Target: a metallophosphoesterase from Paenibacillus.

Target sequence: MNMTQPIQEQDRFVQKEGHLVSDMGGEKVMMSIQSGRYYNLGSTGGHIWELIAEERTLAELVDALASEYEIEPEICRVQVVQFLEHLTREGLINVTRGA

Starting nanobody sequence: ELQLVESGGGLVQAGGSLTVSCAASGRISRYAFMAWSRQAPGKERELVAGIDTDGRTAYADTVKGRFTISRDNAKNTLYLQMNSLKPEDTAMYYCAAVRPASRNTGEAYPYWGQGTQVTVSG

This is the structural model for those sequences.
């Protein structure tokens, strides 16, 4: 996964198994058994996590989140990409390249 | 500050079973995750099992199917039932409580006990 192209619109993302996730006051926190680390995904990151319980494209994620939070799609895209890149680096999600 | 005290370790033959316990000084239900880790001589500490506030569990591949984490919130006690033990399971076993602090990544165990030794012979 590392050392490949930046995330693109057609790339698809889905949760990996082997992590525990808990809702703490509207924010999602996660513990990875393999890494021995925990992650505070926050409320928006928690929402992204929920959406990728099933495989979703970047375009689908941006569309859902920009509508939900009433923010500019370009701003949403930058934030979603940054978050997905973080999850990829930590080994928390599977990425399927579209192109 | 939460204090965690492990007990129940000992010497056991390969293929045997053992349960270790962790008594907490406060309410374990207030922590996002409770976990067991272990450290063998000369090796890094590794997380072997975790349990969340809803009772969902996760296990390291090396122990999956053989170990069971559970807890009793009324007694503030965490358990690890270990079956089909192997010499590779020989380690100091530590209880941990994990509470979210920030959005930063880092160590999953801000609180842990002194450990209990499990030695598997054969």
């Amino acid at each position: 996964m590392n050392m490949t192209q930046p995330i693109q619109e057609q790339d698809r993302f889905v949760q990996k198994e082997g992590h525990l996730v808990s809702d703490m006051g509207g924010e999602k926190v996660m513990m990875s058994i393999q890494s021995g680390r925990y992650y505070n995904l926050g409320s928006t990151g928690g929402h992204i996590w929920e959406l990728i319980a099933e495989e979703r494209t970047l375009a689908e994620l941006v569309d859902a989140l920009a509508s939900e939070y009433e923010i500019e799609p370009e701003i949403c895209r930058v934030q979603v990409v940054q978050f997905l890149e973080h999850l990829t680096r930590e080994g928390l999600i599977n990425v399927t390249r579209g192109a | 500050e939460l204090q965690l005290v492990e007990s129940g370790g000992g010497l056991v033959q390969a293929g045997g079973s053992l349960t270790v316990s962790c008594a907490a000084s406060g309410r374990i239900s207030r922590y996002a995750f409770m976990a067991w880790s272990r450290q063998a001589p000369g090796k890094e500490r590794e997380l072997v099992a975790g349990i969340d506030t809803d009772g969902r569990t996760a296990y390291a591949d090396t122990v999956k199917g053989r170990f069971t984490i559970s807890r009793d919130n009324a007694k503030n006690t965490l358990y690890l039932q270990m079956n089909s033990l192997k010499p590779e399971d020989t380690a100091m076993y530590y209880c941990a409580a994990v509470r979210p602090a920030s959005r930063n990544t880092g160590e999953a165990y801000p609180y842990w006990g002194q450990g209990t030794q499990v030695t598997v012979s054969g």

Every structure and outcome here came from computational prediction, not from measurement.

## Round 1: A35W

Predicted affinity for the target after A35W was greatly reduced. The binder's Ala35, in CDR1, had only grazed target Met31, and with tryptophan there the binder could not be placed reliably. The large ring probably had too little room.

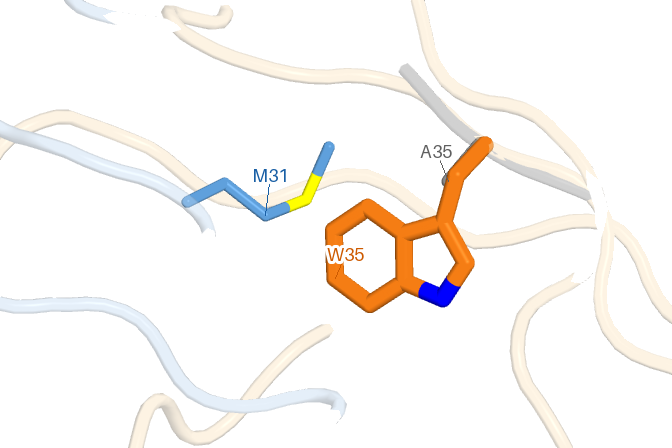
A35W laid onto the earlier pose near target Met31, with the old side chain gray, the new one orange and the target blue. Dashes in these pictures mark polar contacts in a single prediction; the description keeps to bonds found in a majority of the models.

## Round 2: R56A

After R56A, the binder was predicted to hold the target about as tightly as the baseline, still the starting design. Arg56 in CDR2 had hydrogen-bonded to the backbone of target Val21, whereas alanine just brushed target Leu20. That bond apparently contributed little.

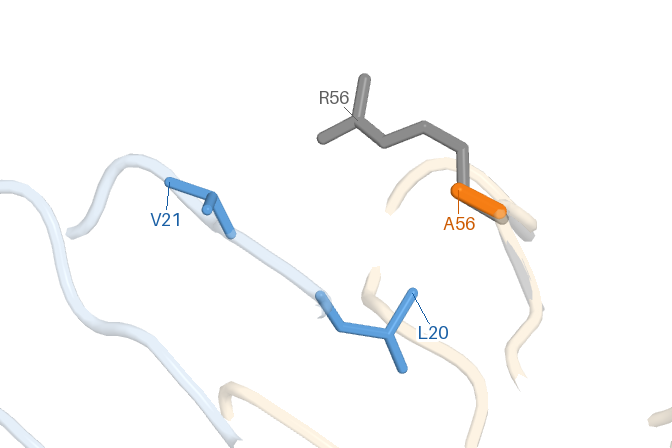
R56A with target Leu20 and Val21.

## Round 3: F33P, G50L, T57I, Y59R

The computed consequence of F33P, G50L, T57I and Y59R was weakened binding. Phe33 in CDR1 had covered target Leu20, Val21, Ser22, Val29, Met30 and Met31, and proline kept only Val29 and Met31. In CDR2, Leu50 pressed against target Leu20, Met31 and Ile33, while positions 57 and 59 stayed peripheral. Losing the aromatic ring was a plausible cause, but no edit was isolated.

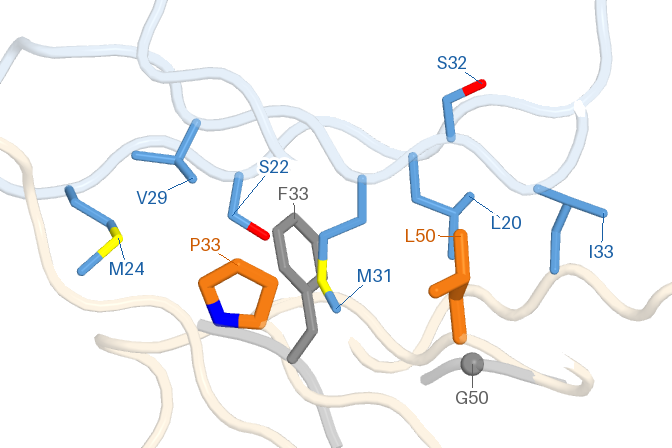
F33P and G50L with target Leu20, Val29, Met31 and Ile33.

## Round 4: R56Q

With R56Q, the binder was expected to bind about as tightly as the baseline. Like alanine, glutamine gave up the hydrogen bond to target Val21 and only skimmed target Leu20, again suggesting that the arginine was dispensable.

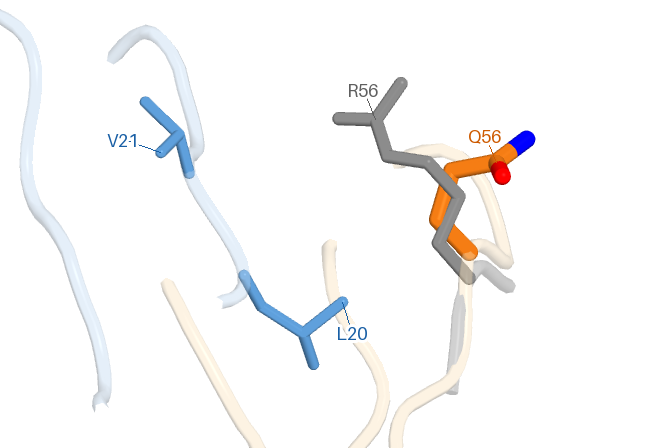
R56Q with target Leu20 and Val21.

## Round 5: F33W

Modelled binding after F33W was weaker. Tryptophan kept most of the contacts of the binder's Phe33, losing target Val21 and reaching target Tyr38. That exchange did not clearly explain the drop; the smaller ring may have fitted these largely nonpolar strands better.

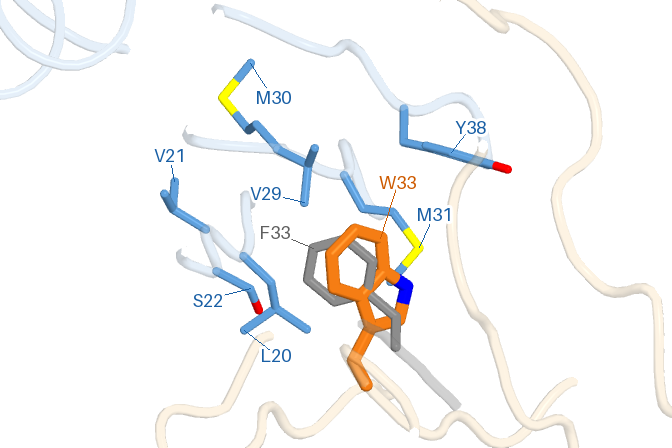
F33W with target Leu20, Val21, Val29, Met31 and Tyr38.

## Round 6: F33N, G106A

Predicted affinity after F33N and G106A was sharply reduced, and no dependable complex emerged. Asparagine replaced the binder's broadly packed Phe33 with a small polar group, while alanine added a methyl to CDR3 where Gly106 had grazed target Tyr38. Either lost packing or a less flexible loop could have been responsible.

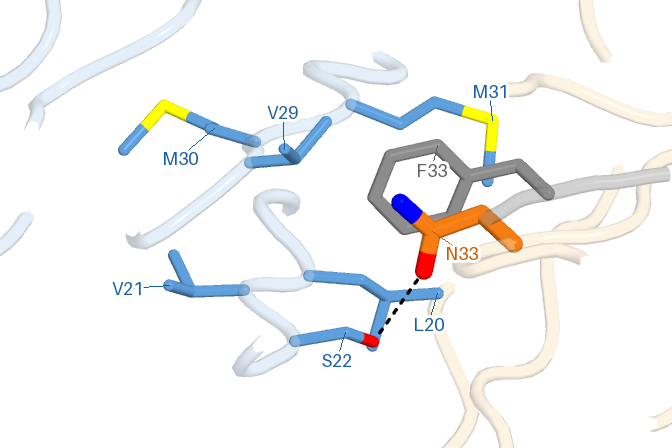
F33N with target Leu20, Val21, Ser22, Val29, Met30 and Met31.

## Round 7: A108L

After A108L, the modelled binder held the target more tightly than the baseline did. Ala108 in CDR3 had scarcely reached target Tyr38, whereas leucine rested against it. The longer nonpolar side chain probably buried more of the aromatic surface. This variant replaced the starting design as the baseline.

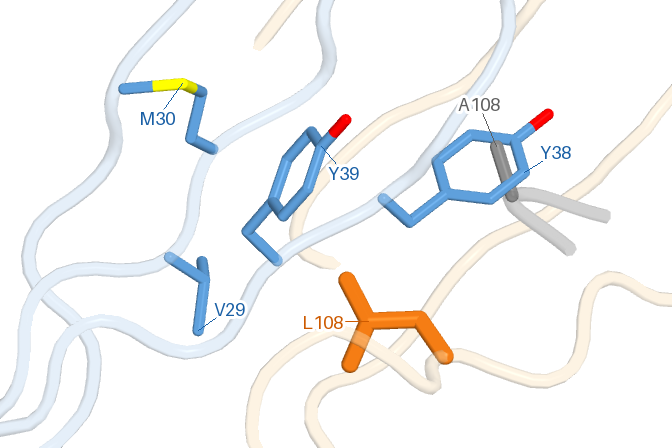
A108L with target Val29, Met30, Tyr38 and Tyr39, the old binder laid onto the new pose.

## Round 8: A35Y, V98M, S102L, L108V

The predicted consequence of A35Y, V98M, S102L and L108V was greatly weakened binding. The binder's Tyr35 still met target Met31, and its Met98 and Val108 still met target Tyr38. Leu102 lost the serine's faint contacts with target Glu27 and Asn40, and binder Lys64 gained a salt bridge to target Glu17. These shifts hardly explained the decline. Bulk at position 35 was a suspect, given round 1, but could not be singled out.

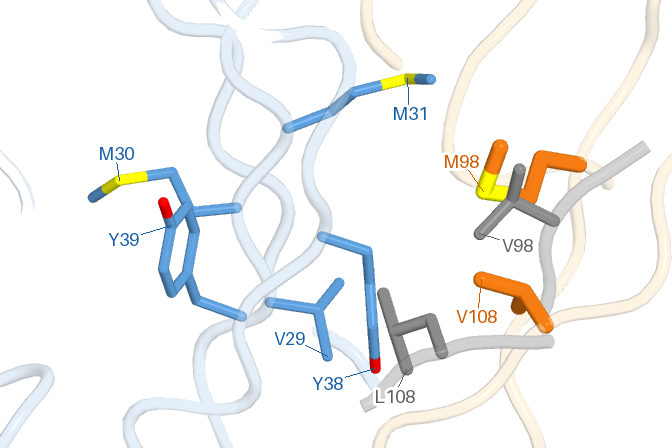
L108V and V98M with target Val29, Met31, Tyr38 and Tyr39.

## Round 9: G50H

With G50H, the binder was expected to bind far less tightly. Its Gly50 had sat just within reach of target Leu20, Met31 and Ile33, and histidine left it without a trustworthy placement. A polar ring was probably hard to accommodate against that hydrophobic patch.

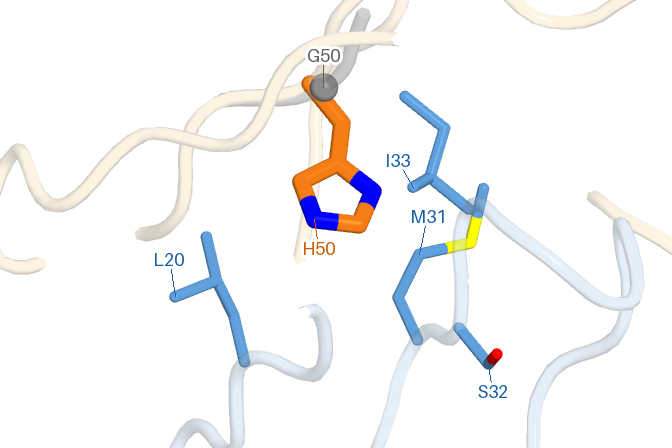
G50H with target Leu20, Met31, Ser32 and Ile33.

## Round 10: A32V

Computed binding after A32V was about the same, and the edit was not kept. Alanine and valine at this CDR1 position both lay against target Met24, so the added bulk found no new partner. Binder Ala58 lost its packing with target Ile33.

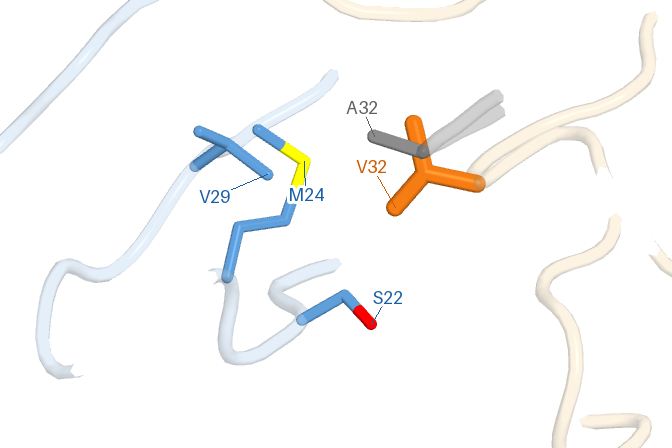
A32V with target Ser22, Met24 and Val29.

## Round 11: T57I, L108Y

Predicted affinity after T57I and L108Y was reduced. Binder position 57 still only brushed target Leu20. Tyr108 kept leucine's contact with target Tyr38, added target Val29 and Tyr39, and hydrogen-bonded to the Tyr39 backbone. The richer contacts did not account for the decline, and neither edit was tested alone.

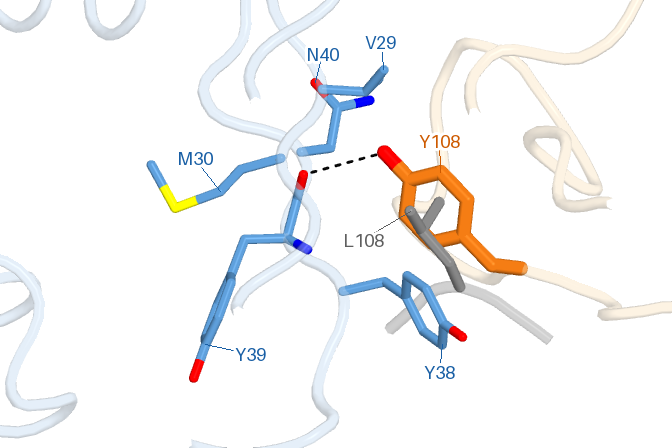
L108Y with target Val29, Tyr38 and Tyr39.

## Round 12: L108K

After L108K, the binder was predicted to hold on more loosely than the baseline. Leucine's packing against target Tyr38 gave way to a positive charge near target Arg37. Repulsion and lost nonpolar contact probably outweighed the new backbone hydrogen bonds from binder Gly106 to target Arg37 and Tyr38.

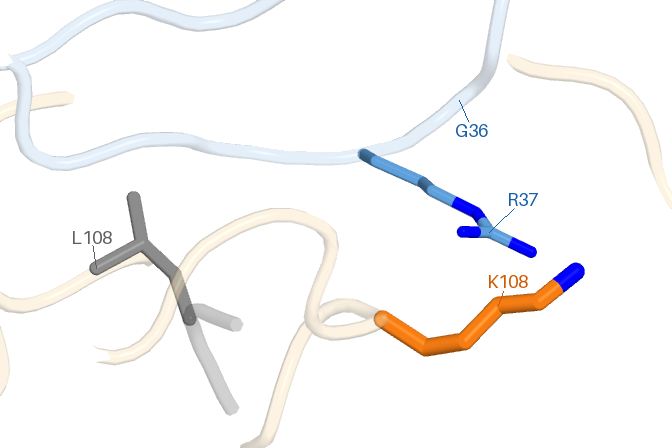
L108K with target Gly36 and Arg37, the old binder laid onto the new pose.

## Round 13: G50K

The computed consequence of G50K was much weaker binding, with no reliable pose. Lysine put a long, charged chain where glycine had faced target Leu20, Met31 and Ile33. Every variant that replaced the binder's Gly50 fared worse, including the combination containing leucine, so size may have mattered as well as polarity.

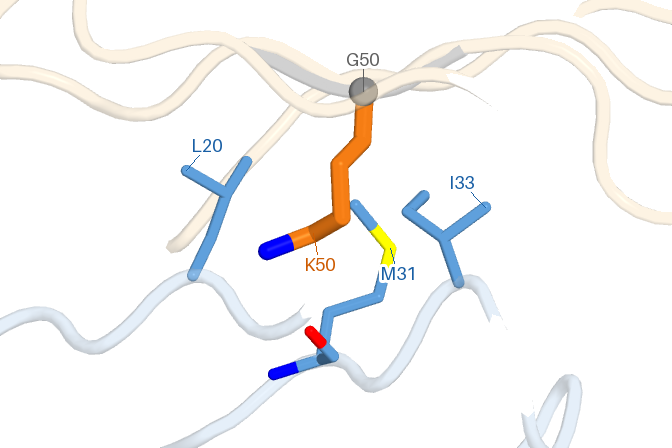
G50K laid onto the earlier pose, with target Leu20, Met31 and Ile33.

## Round 14: T105F

With T105F, the binder was expected to bind more tightly. In the baseline, Thr105 of CDR3 had only skimmed target Asn40. Phenylalanine reached target Tyr39 and Leu41 on a strand and Phe83, His86 and Leu87 on a helix, and binder Glu107 also settled against Tyr39. The ring seemed to engage a mostly hydrophobic patch that threonine was too small to cover. T105F joined A108L in the baseline.

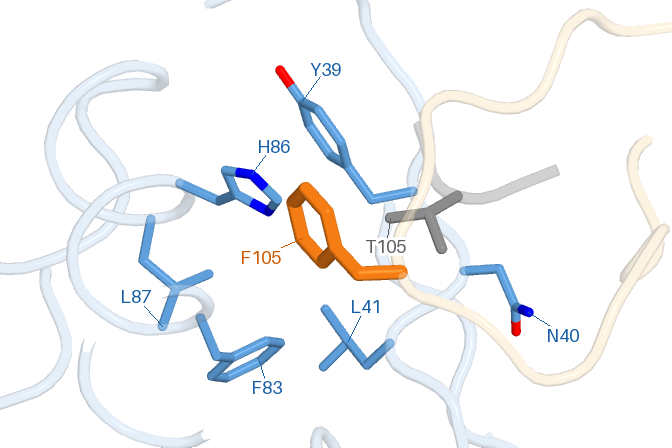
T105F with target Tyr39, Leu41, Phe83, His86 and Leu87.

## Round 15: N104G

Predicted binding after N104G was essentially the same, so the baseline stood. This CDR3 residue hydrogen-bonded to target Asn40 through its own backbone, and glycine preserved that bond, which was probably why the side chain could be spared.

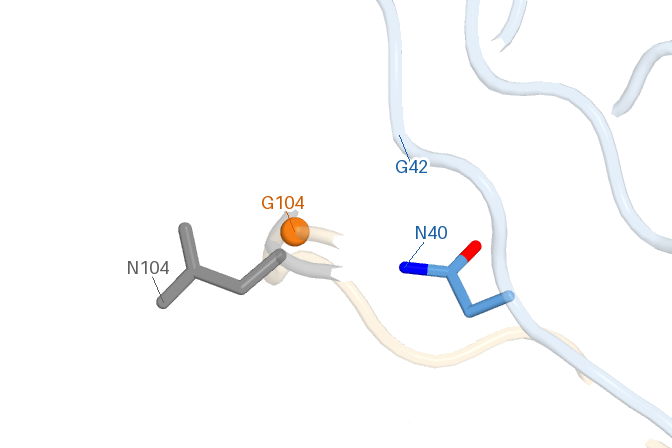
N104G with target Asn40 and Gly42.

## Round 16: A58L, Y59T, P100I, N104G

Computed affinity after A58L, Y59T, P100I and N104G was improved, and all four entered the baseline. In CDR2, Leu58 extended alanine's contacts with target Leu20 and Ile33 to Gly18, His19 and Met31, while position 59 remained marginal. In CDR3, Ile100 added target Val29 to proline's contact with Met24, and the backbone bond from position 104 moved from target Asn40 to Glu27.

Binder Phe33 lost target Val21, and binder Phe105 and Glu107 lost target Tyr39. Wider nonpolar coverage at positions 58 and 100 may have more than compensated, though no single edit could be credited.

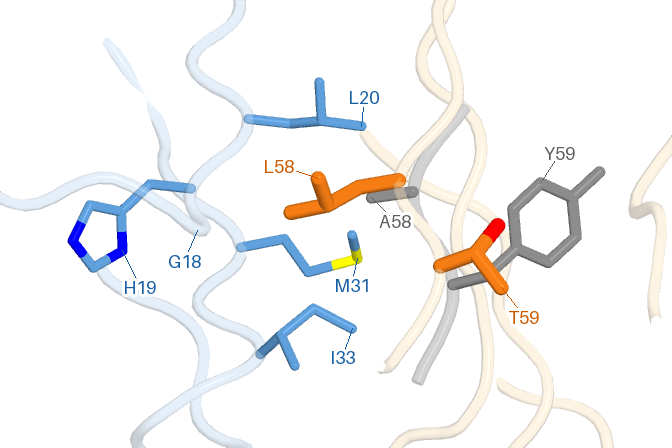
A58L and Y59T with target Gly18, His19, Leu20, Met31 and Ile33.

## Round 17: A32V, F105Y

After A32V and F105Y, the modelled binder held on more tightly than the baseline, and both edits were kept. Val32 now reached target Val29 as well as Met24. Tyr105 retained target Leu41, Phe83 and His86 but lost Leu87. Elsewhere, binder Arg56 leaned on target Leu20, and binder Arg103 hydrogen-bonded to the backbone of target Gly25. A32V had been neutral alone, but on an earlier baseline, so the gain could not be assigned to tyrosine.

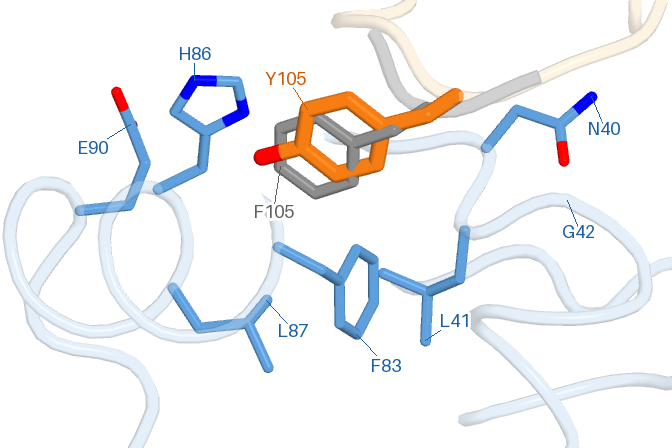
F105Y with target Leu41, Phe83, His86, Leu87 and Glu90.

## Round 18: T53I

The predicted consequence of T53I was roughly preserved binding, and the edit was not kept. Isoleucine in CDR2 rested on target Met24, which threonine had only grazed. Binder Leu47 gained target Tyr38, while binder Arg56 lost its packing with target Leu20; the changes may have been minor or have cancelled out.

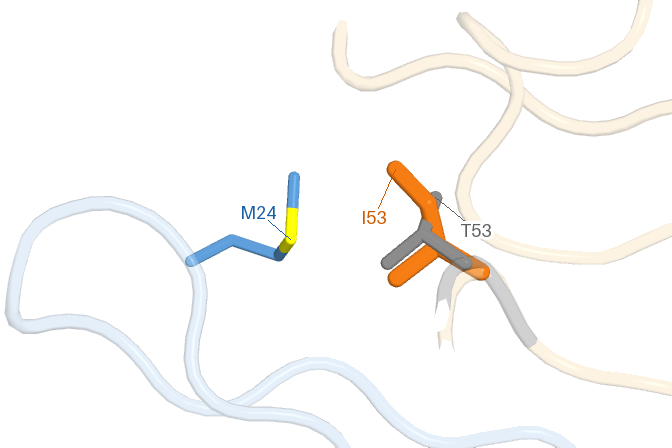
T53I with target Met24.

## Final design

The best design was that of round 17, carrying A32V, A58L, Y59T, P100I, N104G, T105Y and A108L. It was predicted to bind far better than the start, with a confidently modelled interface.

Final sequence: ELQLVESGGGLVQAGGSLTVSCAASGRISRYVFMAWSRQAPGKERELVAGIDTDGRTLTADTVKGRFTISRDNAKNTLYLQMNSLKPEDTAMYYCAAVRIASRGYGELYPYWGQGTQVTVSG

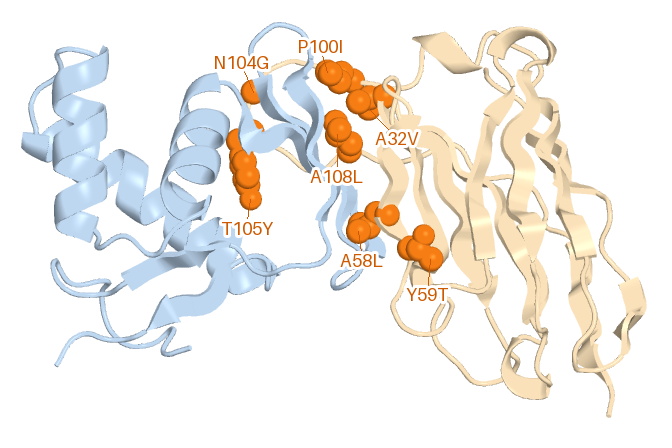
The final complex, with the target pale blue, the binder pale orange and side chains that differ from the start as orange spheres.

## What the target wanted

The predictions favored close nonpolar packing across the target's strands. Phenylalanine was the preferred residue at binder position 33, against target Leu20, Val29, Met30 and Met31, as was leucine at 108, against target Tyr38. An aromatic ring at 105 extended the interface to target Leu41 and the helix bearing Phe83 and His86. Binder Val32, Leu58 and Ile100 fitted the same pattern, although they scored gains only in combinations. The CDR3 backbone supplied hydrogen bonds to target Glu27, Tyr38 and Asn40, and binder positions 53, 56 and 104 tolerated the replacements tried.

The predictions disfavored bulky rings at binder position 35 and large side chains at 50, where alanine and glycine did best. They also argued against replacing the binder's Phe33, even with a larger aromatic, and against a positive charge at 108 beside target Arg37.